# Side-chain choices in a minibinder against a leucine-rich repeat protein

The starting design is a 72-residue minibinder that sits across the strands and adjoining loops of its target, a leucine-rich repeat domain-containing protein. All structures and binding outcomes described here are computed predictions, not measurements.

Target sequence: MRKKKAAKLKEEEFWTNFFYFNIPSHINEVPARLERANFRRYHVDDEEIGWMIEYVRSIYQLDLDGTEITNAGIALLSTLDAVNELRLKNCLNIDAGCLEDLQQIKDLELLHIGGTSIGVDDLIAAPLKFKSLKFLLLDDDELNEDKLQLLYVSLPGGCELNVNHQVYPF

Starting binder: MSEDTKTIRLVDLKTGKYMIKTIDVSADNLDFNYDVERNGVWVTDPDSGESTFFPLGDFKPSSPEDLRIIEL

Co-folded model of the target and the binder:
């Protein structure tokens, strides 16, 4: 069997879906700046992210909820010129090991990491370096008030903290 | 199959006032448009073009530009 043919078909299928779901029908080339990219309707992995970022250099709203992205894919995203809003809800293949790269993402204003293995303990384990963050959404099983306060004061001033669908402080 | 409901947070960026609303929408990709006259949000599935209206009741944002809508 020809594994090189299967890989070429995967790349062609990726671009077919990308254009169908994310690009207005009159546009026939990959734009360098993208207002919205949504991958919920077809799942992507790190390899496919690698193909996209060669051409797309900034994204205003990037939705990767429930995809197979790993910490390596987050490292790829950290090389972009800007990502203003990043959704990673229910990405089961990322963990706290991606936090350094997440903090390297330029102009990041919204981050959703709910339903991942990243919780409050991970975020308070070291000083956070988010510069532009205005909204942080996550889930946490413990929901410890002292730890939530530590997280809250470590975020940029005015950043809204949402834990388990509830805005802190209450 | 997508969930039949979604939970959204609406924030007035000028005042900090907010609400949380659960909406009955099954589409995975949604457009939100604030209707100032009706004080509510049109939720549109861009693939089908179908829209559903959700009134905000007593929650009234300072202006359309001050309203931020975040899917939880």

The binder's sixth strand supplies the center of the interface. Its I70 rests on a hydrophobic patch of target L110, F135 and L137, flanked by salt bridges from R68 to target E85 and from E71 to target R40. Elsewhere, R9 pairs with target E160, D31 with target R36, and D47 with target R41.

Residues belong to the binder unless marked as the target's. Each variant is made from, and compared with, the incumbent: the best design so far.

## The sixth strand and its neighbors

The first variant combines I70Y with E71I and is predicted to diminish binding greatly. It cannot be placed reliably on the target, so its new contacts are unknown. Tyrosine may crowd the hydrophobic patch, and isoleucine cannot form a salt bridge with target R40, but the two effects are not separable here.

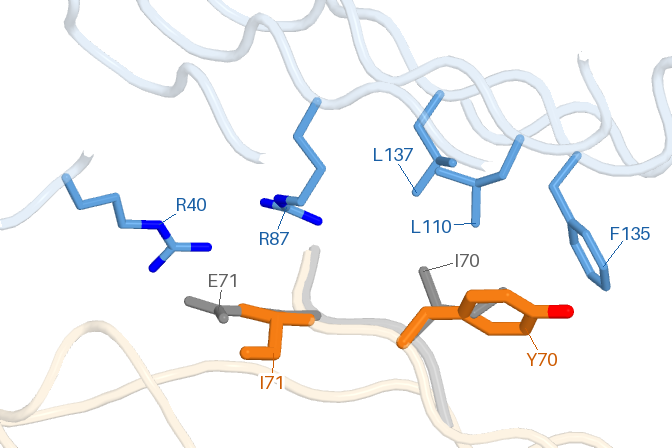
I70Y and E71I are laid onto the earlier pose beside target R40, R87, L110, F135 and L137, with old side chains gray, new ones orange and target residues blue. In every panel, a dashed line is a polar contact in that particular model; the discussion ignores those that don't recur across predictions.

E71L alone is predicted to be deleterious. Leucine keeps the backbone hydrogen bond to target R87 and lies against that residue, but gives up the salt bridge to target R40. Although R68 gains a partner in target E109, and K6 is no longer near the like charge of target R40, these changes apparently do not repay the loss.

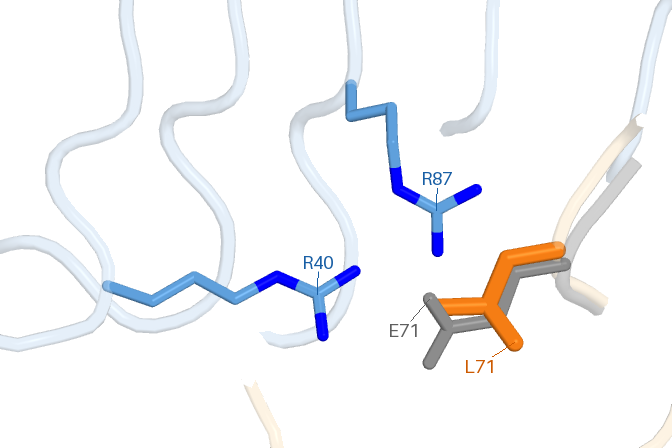
E71L is shown with target R40 and R87.

Pairing R68E with I70V is predicted to be strongly deleterious, and no dependable pose emerges. Glutamate would face the negative charge of target E85, formerly a salt-bridge partner, while valine offers the hydrophobic patch one less carbon. Either could contribute.

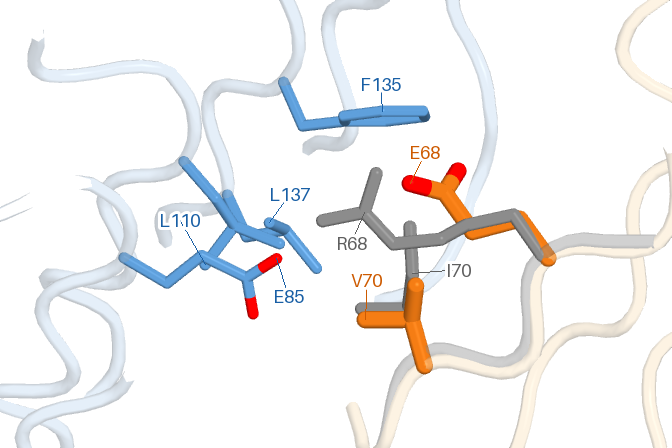
R68E and I70V are overlaid on the earlier pose with target E85, L110, F135 and L137.

The charge reversal E71K is predicted to diminish binding sharply, and it leaves the binder's placement uncertain. Where leucine merely removes the attraction to target R40, lysine probably adds repulsion from target R40 and R87, which would explain the heavier penalty.

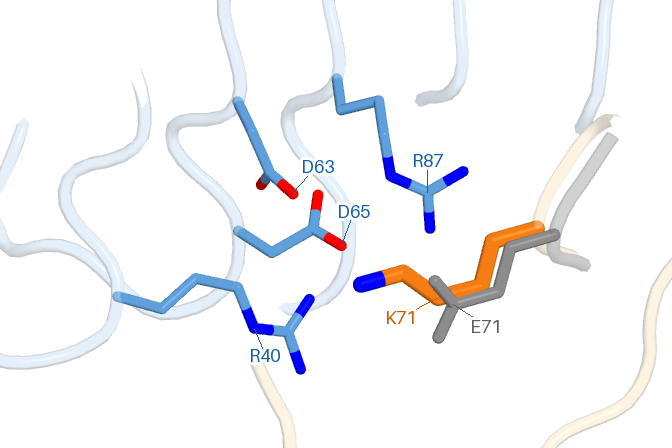
E71K is shown among target R40, D63, D65 and R87.

R68K is predicted to boost binding, and this variant becomes the incumbent. Like arginine, lysine forms a salt bridge with target E85 and leans on target F135. Its smaller charged group may fit more comfortably, but the contacts themselves do not explain the gain.

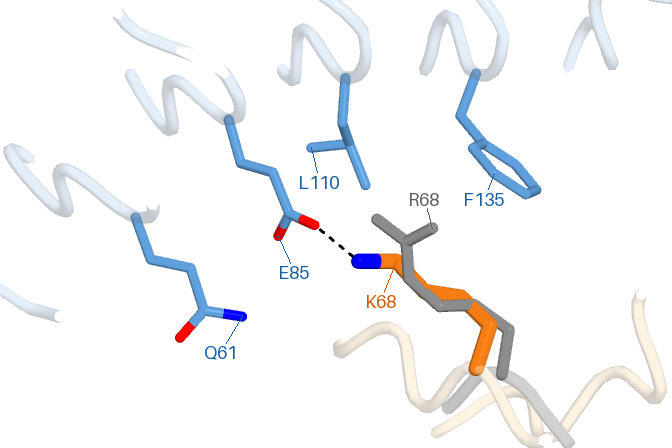
R68K is shown with target Q61, E85, L110 and F135.

Adding L13I and I70T is predicted to be highly deleterious, with no reliable arrangement of the complex. In the incumbent, L13 only grazes target F135, whereas I70 is seated on the hydrophobic patch. The smaller, polar threonine is therefore the likelier cause, though it is not tested alone.

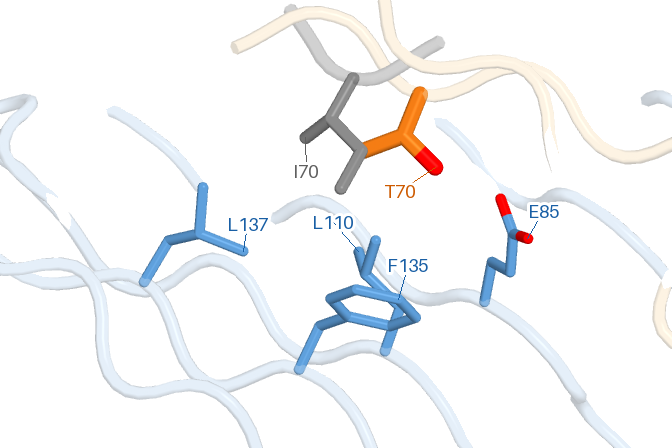
I70T is shown with target E85, L110, F135 and L137.

## The loops and flanking charges

Together, Y18S and D47K are predicted to be beneficial, and both are carried forward. Y18 touches target V167 in the starting design but has no consistent partner in the incumbent, and neither does serine. Position 47 exchanges its salt bridge with target R41 for packing against target Y20, while R9 loses its packing against target E160. Lysine's long hydrocarbon stem may suit the aromatic ring, but neither substitution can be credited separately.

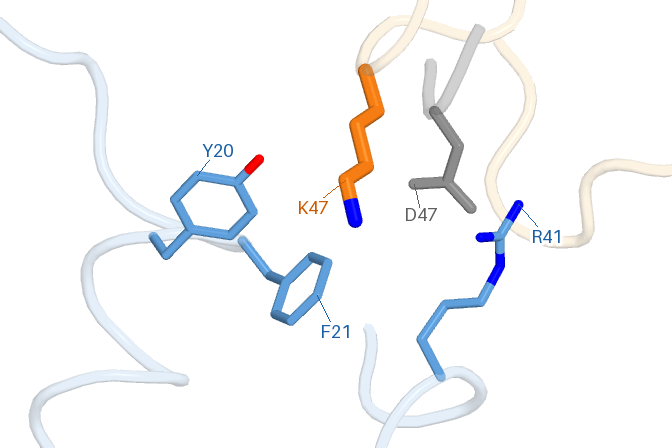
D47K is shown with target Y20, F21 and R41.

The reversion K68R is predicted to diminish binding. Contacts with target E85 and F135 are again the same for both residues. The preference for lysine remains unexplained, but it holds in two backgrounds, and K68 stays.

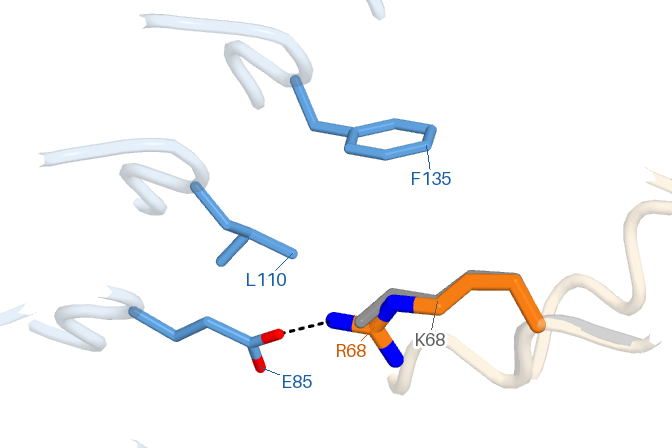
K68R is shown with target E85, L110 and F135.

A variant carrying L13F and A27D is predicted to be deleterious. Two marginal contacts become definite: phenylalanine packs against target F135, and aspartate forms a salt bridge with target R41. Both look favorable, so the contacts do not account for the result. In general, a new interaction must also pay for any strain or loss of hydration it causes.

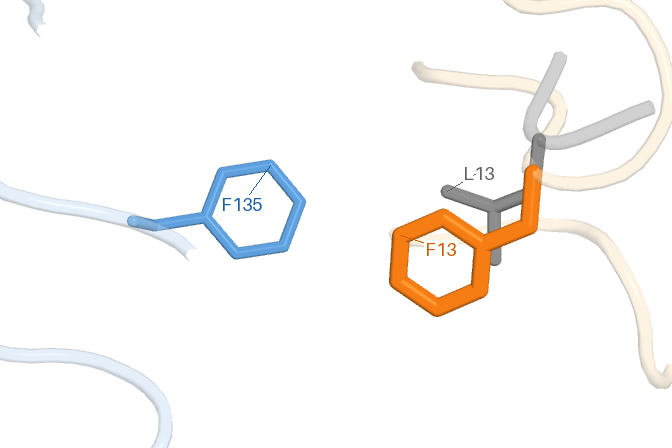
L13F is shown beside target F135.

## The C-terminus and outlying contacts

K47L with L72S is predicted to diminish binding. Position 47 moves from target Y20 to target F21 and R41, and D45 gains a salt bridge to target R41. Serine at 72 retains the backbone hydrogen bonds to target K89 and H112 and the contact with target H165. The cost may come from leaving target Y20, from shrinking the nonpolar surface at 72, or from both.

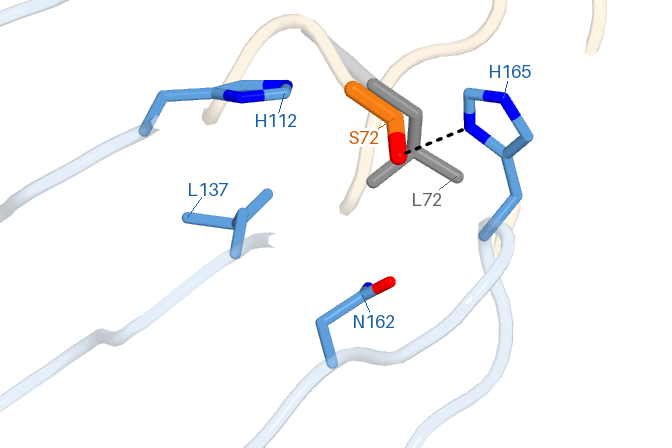
L72S is shown with target H112, L137, N162 and H165.

Combining L13R and E71L is predicted to be deleterious. Arginine loses leucine's slight contact with target F135 and finds no stable replacement. E71L again trades the salt bridge to target R40 for packing against target R87, with K6 no longer near target R40. Since E71L is unfavorable alone, it may suffice to explain this outcome.

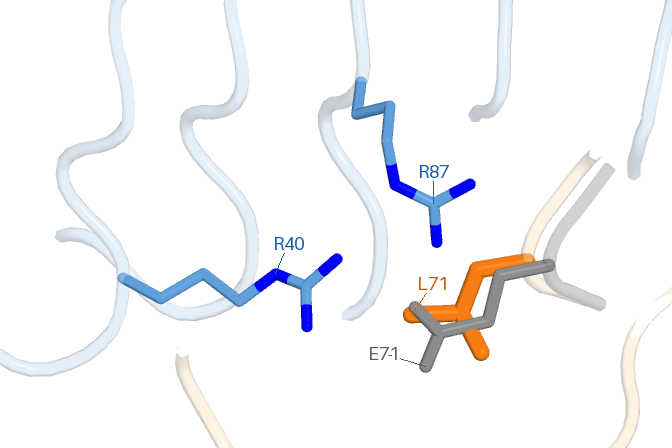
E71L is drawn between target R40 and R87.

The pair D31S and L72A is predicted to diminish binding greatly. Serine scarcely reaches target R36, with which aspartate forms a salt bridge. Alanine still touches target H165 and keeps the backbone hydrogen bond to target K89, but not that to target H112. Both the lost charge pair and the smaller terminal side chain are plausible causes.

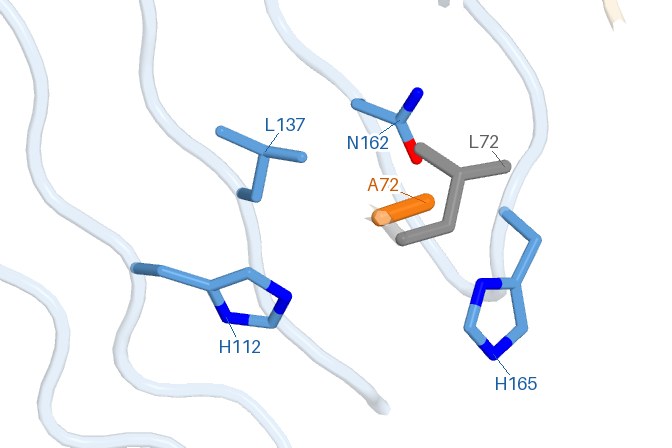
L72A is shown with target H112, L137, N162 and H165.

On its own, L72D is predicted to be strongly deleterious. As with alanine, contacts with target K89 and H165 survive while the hydrogen bond to target H112 disappears. This isolates position 72 as sensitive. A reasonable inference is that the site suits leucine's nonpolar bulk and accommodates a charged carboxylate poorly.

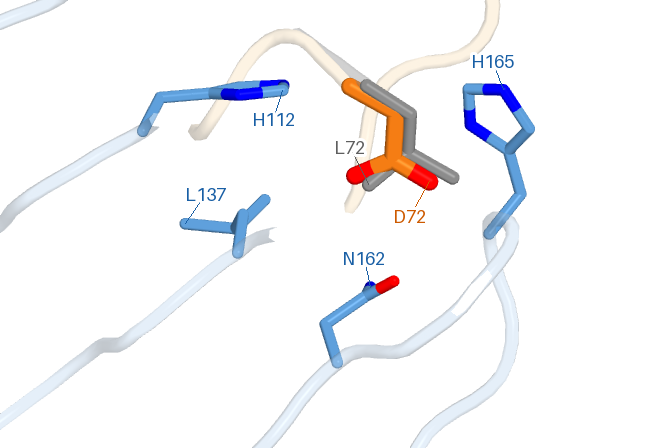
L72D is shown with target H112, L137, N162 and H165.

## Around the hydrophobic patch

R9W with P46V is predicted to boost binding greatly, and both enter the incumbent. R9 forms a salt bridge with target E160 and touches target V167, whereas tryptophan spreads across target F135, L137, E160, N162 and V167. V11 and L13 also settle against target F135. Position 46 goes from no consistent contact to just brushing target R36, so the broad indole ring probably supplies the gain, although no variant isolates it. L72 loses its hydrogen bond to target H112 here too, suggesting that this bond is dispensable.

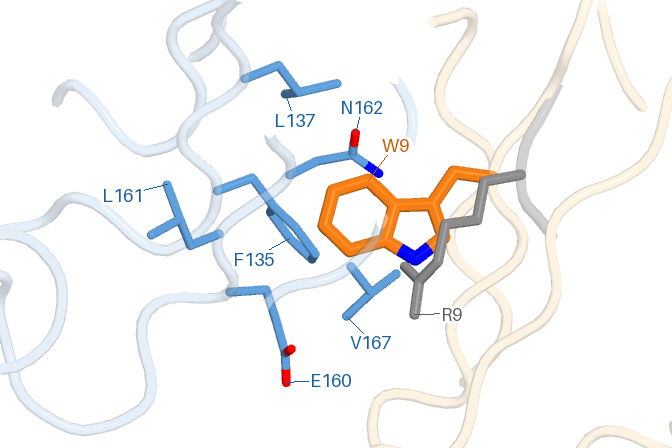
R9W is shown with target F135, L137, E160, L161, N162 and V167.

I20A together with I70E is predicted to be severely deleterious, and the binder has no dependable placement. I20 only skims target N162, H165, Q166 and V167, while glutamate at 70 would press a charge into the hydrophobic patch. The latter seems the greater liability, though the two are not separated.

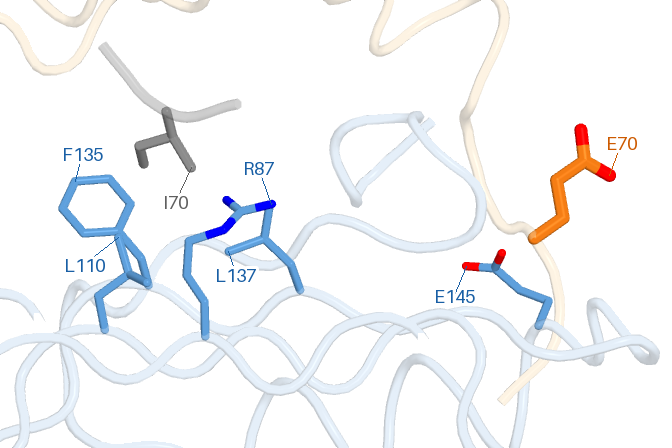
I70E is laid onto the earlier pose with target R87, L110, F135, L137 and E145.

## The interface as a whole

The best design carries R9W, Y18S, P46V, D47K and R68K. It is predicted to bind far better than the starting design, and its interface is modelled with confidence.

Final binder: MSEDTKTIWLVDLKTGKSMIKTIDVSADNLDFNYDVERNGVWVTDVKSGESTFFPLGDFKPSSPEDLKIIEL

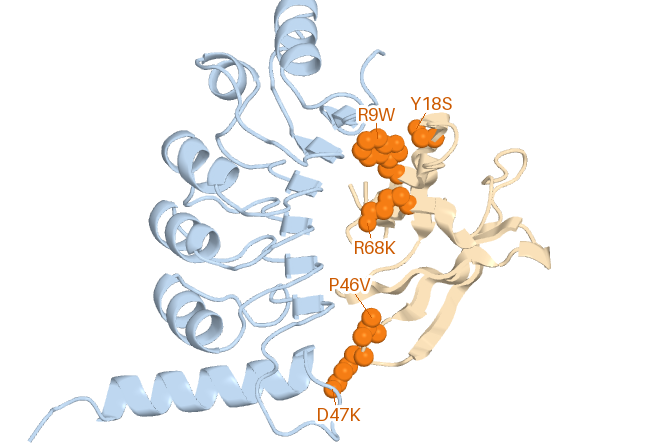
The final complex shows the target in pale blue and the binder in pale orange, with side chains that differ from the start as orange spheres.

The predictions favor broad nonpolar coverage around target F135 and L137: tryptophan at 9 and isoleucine at 70, supported by V11 and L13, with leucine at 72 beside target H165. Around this center they favor complementary charges: glutamate at 71 for target R40, lysine over arginine at 68 for target E85, and probably aspartate at 31 for target R36. Lysine at 47, which packs against and hydrogen-bonds to target Y20 in the final model, may also help.

They disfavor removing or reversing the charge at 71 and placing an acid, or probably a small residue, at 72. Every variant that replaces I70 fares much worse, although each includes a second substitution. Extra contacts at the rim are not by themselves a reason to expect stronger binding.